# Minibinder edits against a Paenibacillus beta-lactamase superfamily protein

The target is a beta-lactamase superfamily domain-containing protein from Paenibacillus tianmuensis.

Target sequence: MQVTILGYWGGYPSAGGATAGYLVTTDEGQILLDCGSGVMSRLPYHTSVERLSGVILSHLHHDHMADIGILQYAAVGALRTNRMSERLKLFAPEEPSDMLVKLHGPHSDITPIRPDLKVRLAGADIEFVPVEHTISCFAVKSRTKARSSSIRAIPRIANR

Starting binder: LRKLPKNAPDLIYVNGRIIQVVPPEYAEDPDLVGIYIANEEGDVIEIIRKPEEAFEHGLTITIQ

A model of the two together, with the target as the first chain:
């Protein structure tokens, strides 16, 4: 399993930088966590939209989602050319609701994130941990079954 | 060994590793800036300082 850090700036980047974006790669597929400013200029070096099993937005601040509309546009292109047969799987917090509603379209299937949501993407079990932030925000836990050393120890970490 | 700071922004939990990103512009202490890799107990095992100096189109971290 690999984590590729595509961007790590918060708020706004310095010259040549990107804001939050992380690509999780498993034996079965790939998951994009956040799609901040500059992420779409870097993501094509590693993968394509049709290879993503899902996209997860931790929260709906611009520095974590600024390029999401461009990724969704790439999904339109992939669907039209039959490189992709299903809509982009997109996970995002329920709040702010006006931001969430703007992500809807024929390119994406949107699942609102709740603390009890559990999904399977790219052969990994995904859980969501609420974290303190000015808006609804979640830390993302990704675990493959072959590498789980202690499932019962994870609930203590989840309180963060 | 160091422990991960509490209430830091980006936390990623992947197969018994905790990856924490402390971005340059939001660090209360500039010496805290970096990418922290910890074991499942939260003990820091690696810190990547100034990742943009080793960073072209992304930094890849392998988790077993």
């Amino acid at each position: 399993m690999q984590v590729t850090i595509l961007g790590y700036w918060g708020g706004y980047p310095s010259a040549g930088g990107a804001t939050a974006g992380y690509l999780v790669t498993t034996d079965e597929g790939q998951i994009l966590l956040d799609c901040g400013s500059g992420v779409m200029s870097r993501l094509p070096y590693h993968t394509s939209v049709e290879r993503l099993s899902g996209v997860i937005l931790s929260h709906l601040h611009h520095d974590h989602m600024a390029d999401i509309g461009i990724l969704q546009y790439a999904a339109v292109g992939a669907l039209r050319t039959n490189r992709m047969s299903e809509r982009l799987k997109l996970f995002a917090p329920e709040e702010p609701s006006d931001m969430l509603v703007k992500l809807h379209g024929p390119h994406s299937d949107i699942t609102p994130i709740r603390p009890d949501l559990k999904v399977r993407l790219a052969g990994a079990d995904i859980e969501f941990v609420p974290v303190e932030h000015t808006i609804s925000c979640f830390a993302v836990k990704s675990r493959t079954k072959a590498r789980s050393s202690s499932i019962r120890a994870i609930p203590r970490i989840a309180n963060r | 060994l160091r422990k991960l700071p509490k209430n830091a922004p980006d936390l990623i939990y992947v197969n018994g590793r905790i990856i924490q990103v402390v971005p340059p512009e939001y660090a209360e202490d500039p010496d805290l800036v970096g990418i922290y890799i910890a074991n499942e107990e939260g003990d820091v095992i690696e810190i990547i300082r100034k990742p943009e100096e080793a960073f072209e189109h992304g930094l890849t971290i392998t988790i077993q």

All structures and binding effects described here come from computation, not from measurement.

Step 1. The variant with Pro5 to Arg and Glu56 to Ala is predicted to keep the affinity of the reference, meaning the best design so far, here the starting binder. Loop position 5 has no lasting target contact with either side chain. Glu56, in the binder's helix, has none either, and alanine only grazes target Arg42. The pose shifts and binder Pro9 reaches target Val131 and His133, with no net benefit. The reference stays.

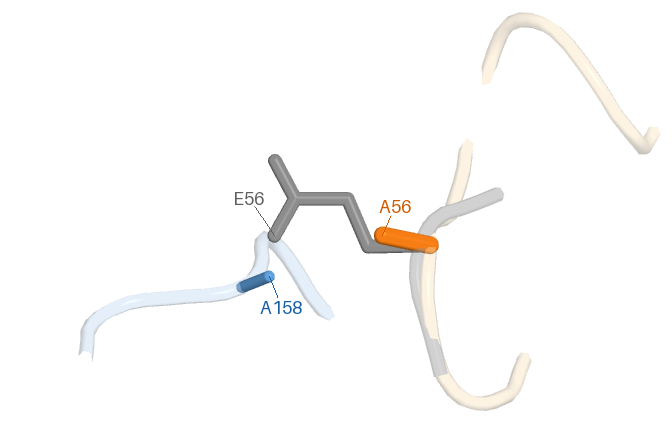
Glu56 to Ala near target Ala158, with the old side chain in gray, the new one in orange and target residues in blue. Here and below, any dashes link polar atoms that lie close in one sampled model; the description keeps to bonds found in a majority of the models.

Step 2. Glu25 to Gln seems not to matter for predicted binding. This loop glutamate lies against target Trp9 and Gly10 and hydrogen bonds to the Gly10 backbone. Glutamine keeps Trp9 and that bond, and adds packing and a backbone hydrogen bond at target Tyr12. As the pose shifts, binder Tyr26 loses its bond to the target Gly11 backbone. The negative charge appears dispensable, and the edit is not kept.

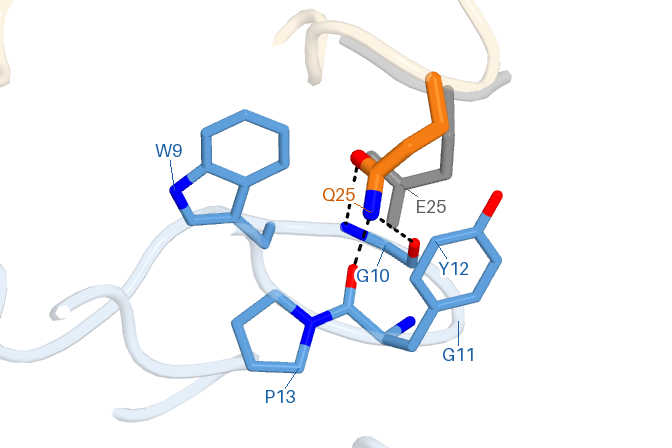
Glu25 to Gln beside target Trp9, Gly10, Gly11 and Tyr12.

Step 3. If Pro5 to Gln and Ile12 to Val are made, predicted binding is likely to be comparable. Position 5 again stays clear of the target. Ile12, in the first strand, rests on target Tyr22 and Leu33, whereas valine, one carbon smaller, reaches only Tyr22. The hydrogen bond from binder Tyr26 also goes. The Leu33 contact looks expendable, and the reference is unchanged.

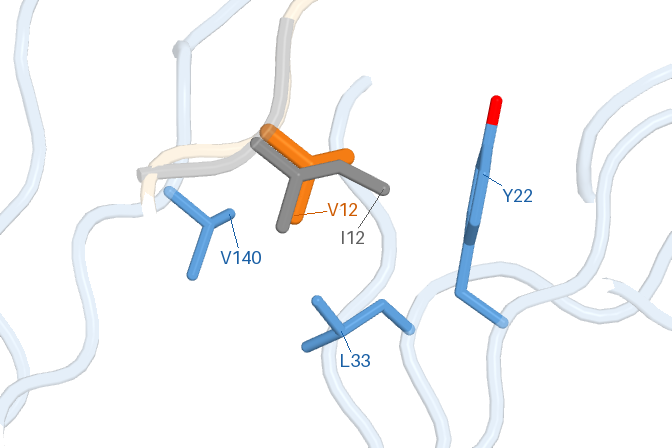
Ile12 to Val with target Tyr22, Leu33 and Val140.

Step 4. With Ile63 to Val, the binder is expected to bind the target as before. Position 63, in the fifth strand, pairs backbone to backbone with target Met1, and valine preserves that hydrogen bond. Both side chains are beta-branched and suit a strand, which may explain the tolerance. The pose moves and binder Tyr26 again loses its bond to target Gly11. Ile63 stays.

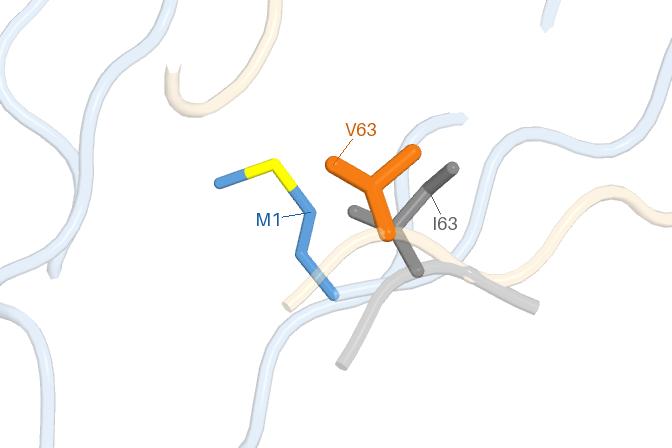
Ile63 to Val next to target Met1.

Step 5. Pro24 to Val probably makes no difference to modelled binding. The loop proline sits against the aromatic rings of target Tyr8 and Trp9, while valine, in a shifted pose, touches only Trp9. Proline's rigid ring therefore seems unnecessary for this contact. The edit is set aside.

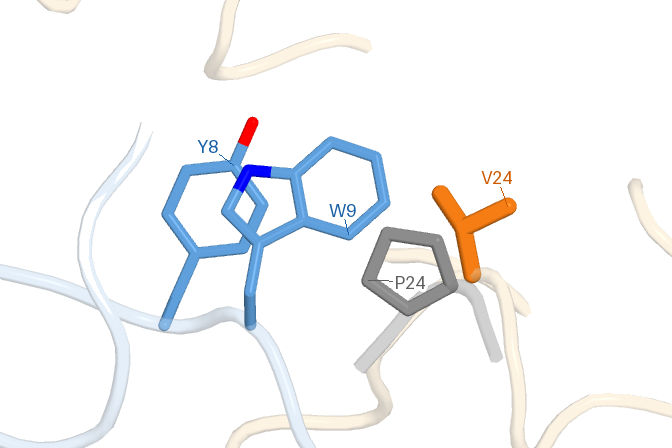
Pro24 to Val beside target Tyr8 and Trp9.

Step 6. The binder with Leu11 to Gln and Ile19 to Val is predicted to outbind the reference. Leu11, in a loop, only brushes target Ala139 and Val140, and glutamine makes no persistent contact. In the second strand, Ile19's packing against target Val3 gives way to a faint valine contact with Ile5. The pose shifts, and binder Phe55 leaves target Leu6 and Arg42. These thinner contacts do not explain the gain, and neither edit can be credited alone. Both enter the reference.

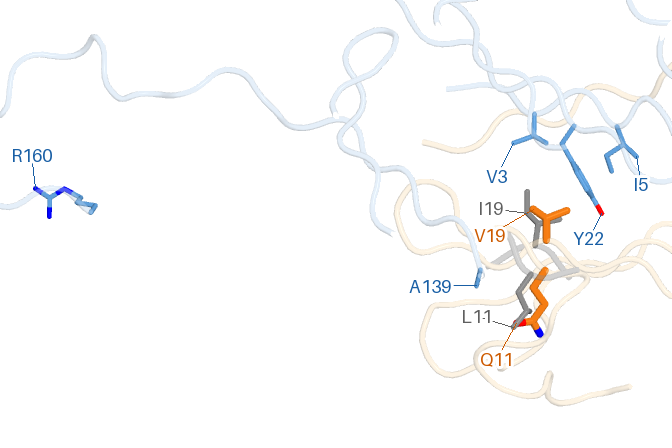
Leu11 to Gln and Ile19 to Val, with target Val3, Ile5, Tyr22 and Ala139.

Step 7. The variant with Val14 to Tyr and Pro24 to Asp is predicted to lose affinity. Val14, in the first strand, nestles against target Met1 and Val3, but tyrosine lies on Ser149. Asp24 leaves target Tyr8 and Trp9 and merely skims Ile154 and Pro155. The binder shifts toward the target's C-terminal stretch, and binder Tyr13 loses its backbone bond to target Val140 and its packing with Lys141. Disrupted strand pairing is a plausible cause, though the edits cannot be separated. Both are dropped.

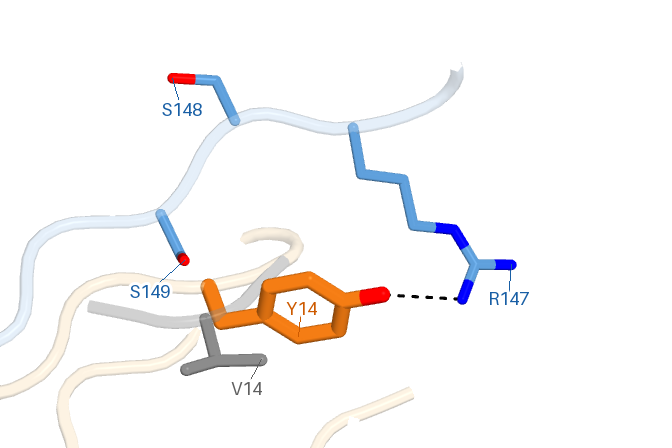
Val14 to Tyr near target Arg147, Ser148 and Ser149, with the old binder laid onto the new pose.

Step 8. Val14 to Phe together with Phe55 to Tyr seems to leave predicted binding about the same. Phe14 keeps target Val3 and exchanges Met1 for Ile151. In the helix, position 55 leaves target Tyr8 for Gln2, where it packs and makes a hydrogen bond through its backbone. The pose is a different one, so this says little about whether an aromatic ring fits the original site of Val14. The reference stands.

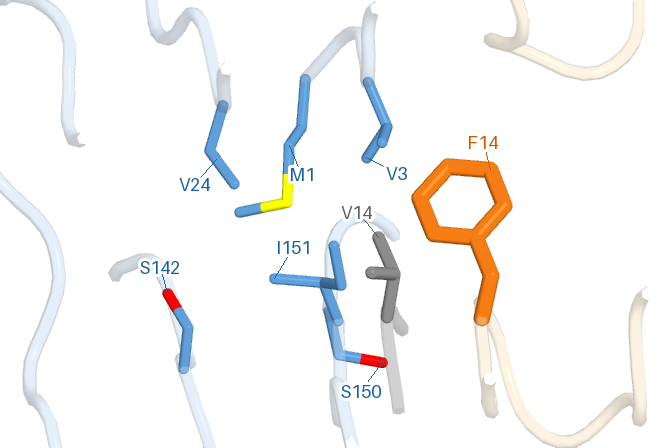
Val14 to Phe among target Met1, Val3, Val24 and Ile151.

Step 9. If His57 to Phe is made, predicted binding is likely to be poorer. His57, in the loop after the helix, lies against target Tyr45 and hydrogen bonds through its backbone to His46. Phenylalanine holds no stable contact, and the binder adopts another pose. Phenylalanine is also a flat ring but lacks histidine's nitrogens, so polarity or ring size may matter beside this target helix. His57 is retained.

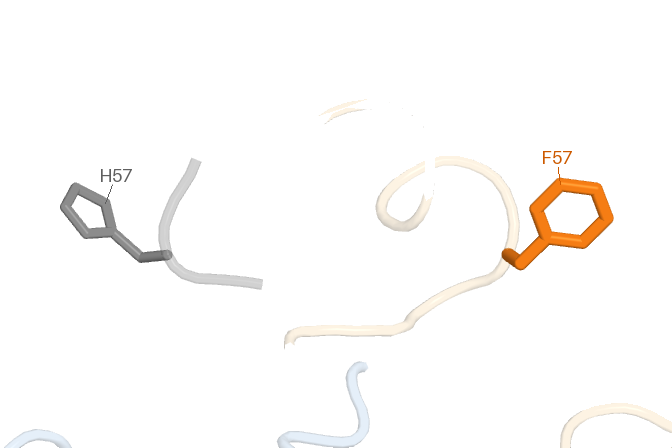
His57 to Phe, with the old binder laid onto the new pose and no target residue near enough to draw.

Step 10. With Asp10 to Asn and Pro24 to Asp, the binder is expected to bind about as readily as before. Asp10, in a loop, has only glancing contact with target Tyr22 and His64, while asparagine hydrogen bonds to His64. Asp24 keeps target Trp9 but loses Tyr8. Binder Tyr13 gains target Ala139, and binder Glu25 and Tyr26 let go of Gly10. The tolerance of Asp24 here casts suspicion on Tyr14 in step 7, without isolating it. Neither edit is kept.

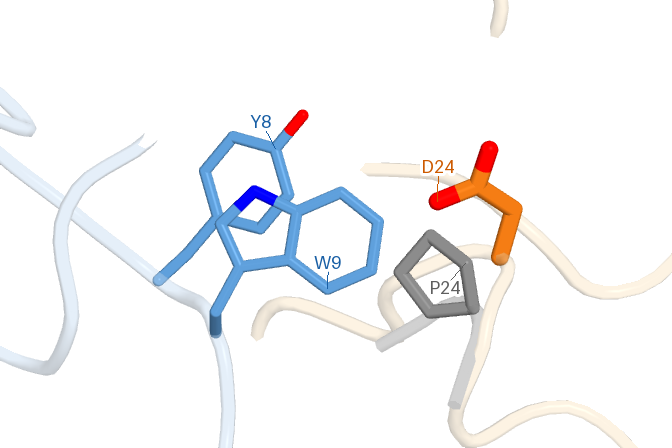
Pro24 to Asp beside target Tyr8 and Trp9.

Step 11. Glu25 to Met probably has little effect on computed binding. Methionine lies on target Trp9 and Tyr12, as suits a flexible nonpolar chain, but gives up the hydrogen bond to Gly10. Binder Asn7 gains a bond to target Lys141, and binder Glu52 loses its packing with target Tyr8. As in step 2, position 25 appears not to need its charge. The reference is unchanged.

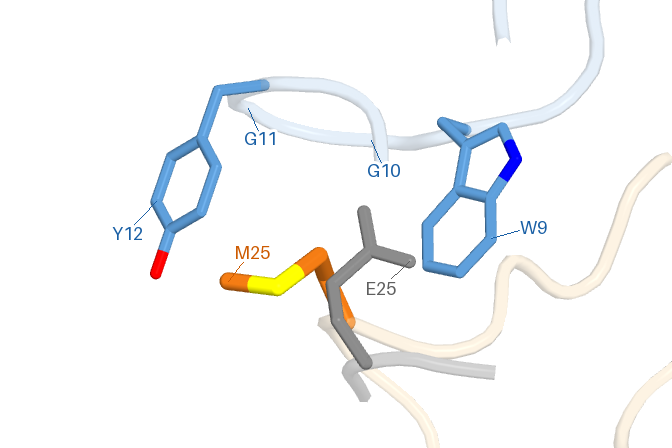
Glu25 to Met beside target Trp9, Gly10, Gly11 and Tyr12.

Step 12. The binder with Gly34 to Asp is predicted to outbind the reference by a wide margin. Neither residue at this third-strand position has a lasting target contact, so the effect is presumably indirect. In the shifted pose, binder Val21 reaches target Ile5, and binder Pro23 and Val33 settle on target Tyr8. Meanwhile binder Ile12, Pro24 and Glu25 lose contacts with target Leu33, Tyr8 and Gly10, respectively. Replacing a flexible glycine may steady the strand, but the contacts alone do not account for so large a gain. This variant becomes the reference.

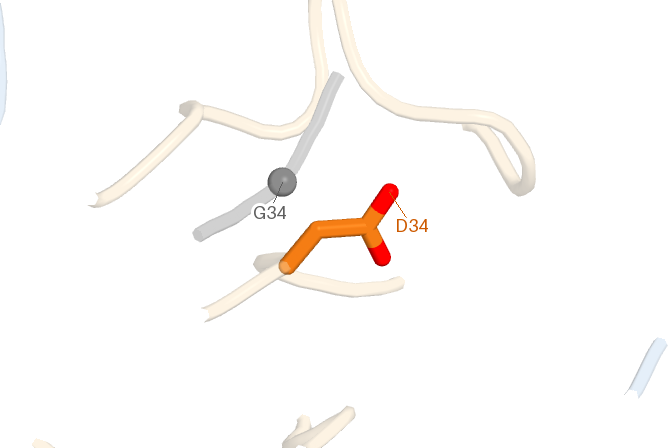
Gly34 to Asp, with no target residue near enough to draw.

Step 13. The Ile35 to Pro variant is predicted to lose a great deal of affinity. Ile35, in the third strand, packs against target Ile5, and proline loses that contact. The pose shifts, bringing binder Pro9 and Asp10 to target Tyr8, while binder Asn15 loses its hydrogen bonds to target Ser142 and Thr144. Proline has no backbone NH and fits poorly within a sheet, so it probably distorts the fold as well as removing a hydrophobic contact. Ile35 stays.

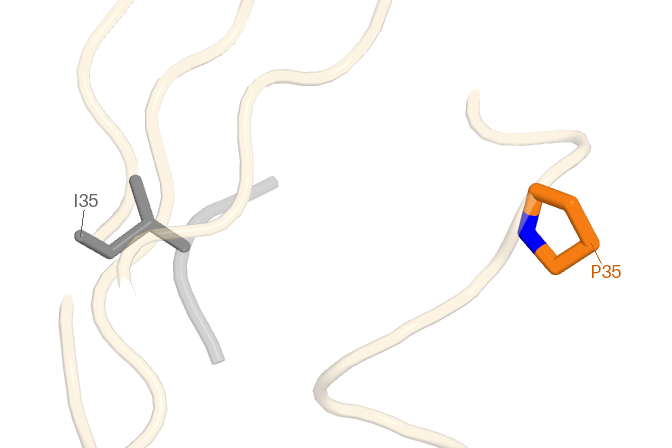
Ile35 to Pro, with the old binder laid onto the new pose and no target residue near enough to draw.

Step 14. Ile61 to Asp seems to hurt predicted binding. Ile61, in the fifth strand, both pairs with the backbone of target Val3 and packs against that residue. Aspartate keeps the backbone bond but loses the packing, and a carboxylate is likely a poor neighbor for this nonpolar surface. In the shifted pose, binder Ile63 picks up Val3 and binder Asn7 bonds to target Lys141, apparently without making up the loss. The edit is dropped.

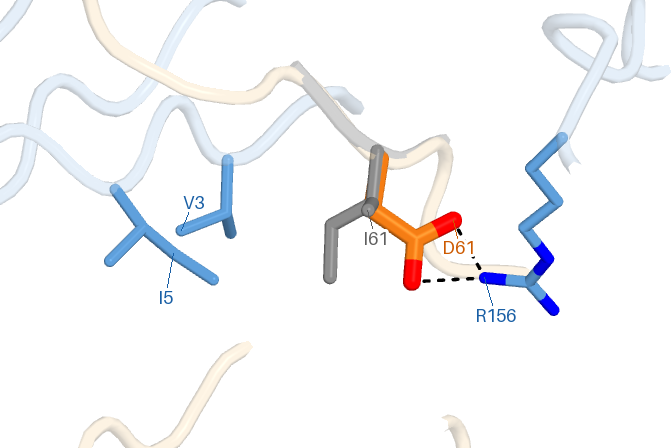
Ile61 to Asp near target Val3, Ile5 and Arg156.

Step 15. If Glu25 to Lys and Glu52 to Ile are made, predicted binding is likely to be better. Glu25 rests on target Trp9, which lysine only grazes. Glu52, in the helix, hydrogen bonds to target Tyr8, Trp9 and Ser14, while isoleucine just brushes Tyr8. Elsewhere, binder Asn7 bonds to target Lys141, and binder Pro9 and Tyr13 gain target His133 and Val140. The benefit may come from these distant contacts or from shedding carboxylates that are costly to desolvate, but neither edit is tested alone. Both are carried forward.

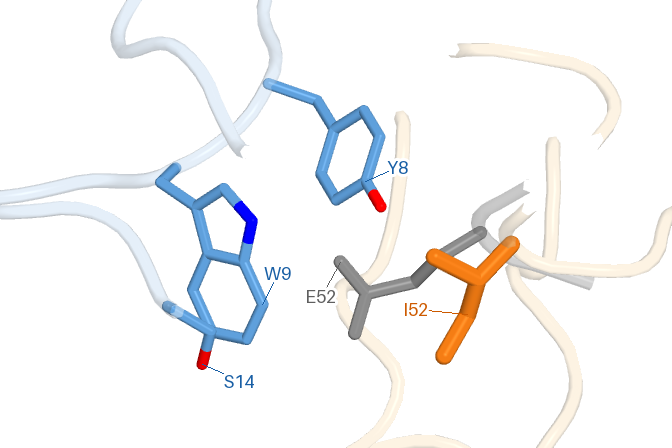
Glu52 to Ile beside target Tyr8, Trp9 and Ser14.

Step 16. With Ile12 to Arg and Leu59 to Val, the binder is expected to bind less readily. Arginine keeps the contact with target Tyr22, adds Leu33 and forms a salt bridge with the target's Asp34. Val59, in the fifth strand, preserves leucine's backbone bond to target Ile5. Binder Val21 gains target Tyr22, but binder Asn7, Pro9 and Asp10 lose target Lys141, His133 and His64, respectively. The long arginine may displace that loop, although Val59 could also contribute. The reference stays.

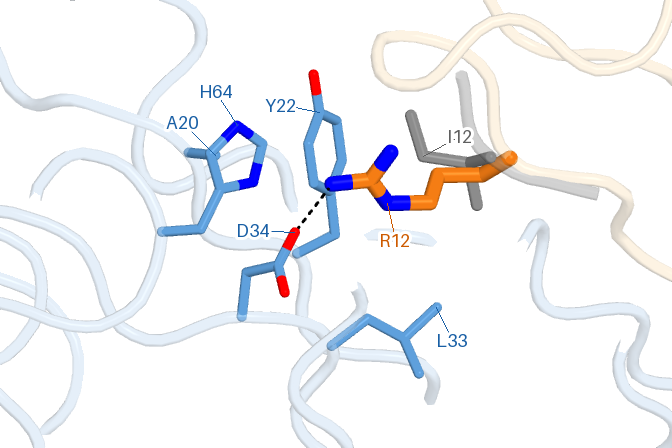
Ile12 to Arg among target Tyr22, Leu33, Asp34 and His64.

Step 17. Glu40 to Tyr combined with Ile61 to Val probably impairs modelled binding. Tyrosine trades the loop glutamate's salt bridge to target Arg143 for packing against Lys141 and Ile154. Val61 keeps both the backbone bond and the packing with target Val3. Binder Asn7 gains target Val131 but loses its bond to Lys141, and binder Asp10 and Tyr13 lose target His64 and Val140. The broken salt bridge is the likelier cause, though it is not isolated. Neither edit is kept.

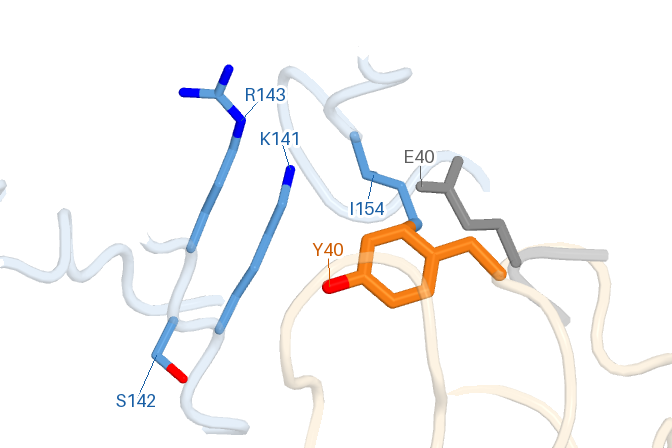
Glu40 to Tyr among target Lys141, Ser142, Arg143 and Ile154.

The best design is the one from step 15, carrying Leu11 to Gln, Ile19 to Val, Glu25 to Lys, Gly34 to Asp and Glu52 to Ile. It is predicted to bind far better than the starting binder, and its interface is modelled with confidence.

Final binder: LRKLPKNAPDQIYVNGRIVQVVPPKYAEDPDLVDIYIANEEGDVIEIIRKPIEAFEHGLTITIQ

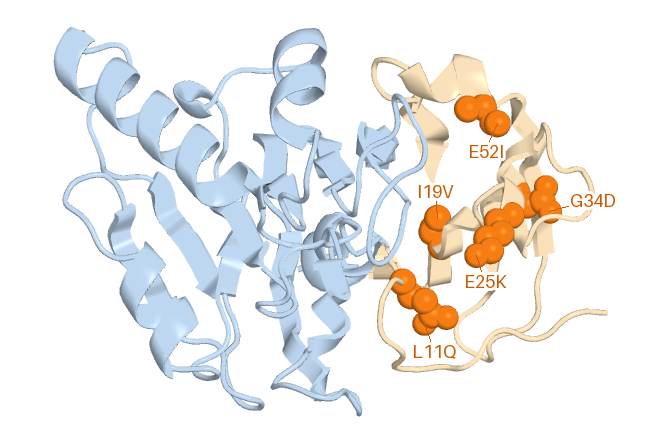
The whole final complex, with the target in pale blue, the binder in pale orange and the side chains that differ from the start as orange spheres.

The predictions favor a binder that pairs with two of the target's strands. Binder Leu59, Ile61 and Ile63 make backbone bonds to target Ile5, Val3 and Met1, while binder Tyr13 and Asn15 pair with target Ser142, and Asn15 also bonds to Thr144. Aliphatic side chains suit the adjoining surface: binder Ile35 and Val21 on target Ile5, Ile61 on Val3, Val14 on Met1 and Ile12 on Tyr22. Valine is tolerated at binder positions 12 and 63. Target Tyr8 and Trp9 are covered by nonpolar groups, including binder Pro23, Val33 and Phe55.

Around the rim, the models favor histidine at binder position 57 beside target Tyr45 and, less certainly, an acidic residue at 40 facing Arg143. The contacts of binder Asn7, Pro9 and Asp10 also look worth preserving. Aspartate is strongly preferred to glycine at binder position 34, despite having no steady target contact, while positions 5, 24 and 25 accept varied side chains. The predictions argue against proline at 35, aspartate at 61 and phenylalanine at 57. Tyrosine at 14 or 40 and arginine at 12 are also suspect, though each appears only alongside another edit.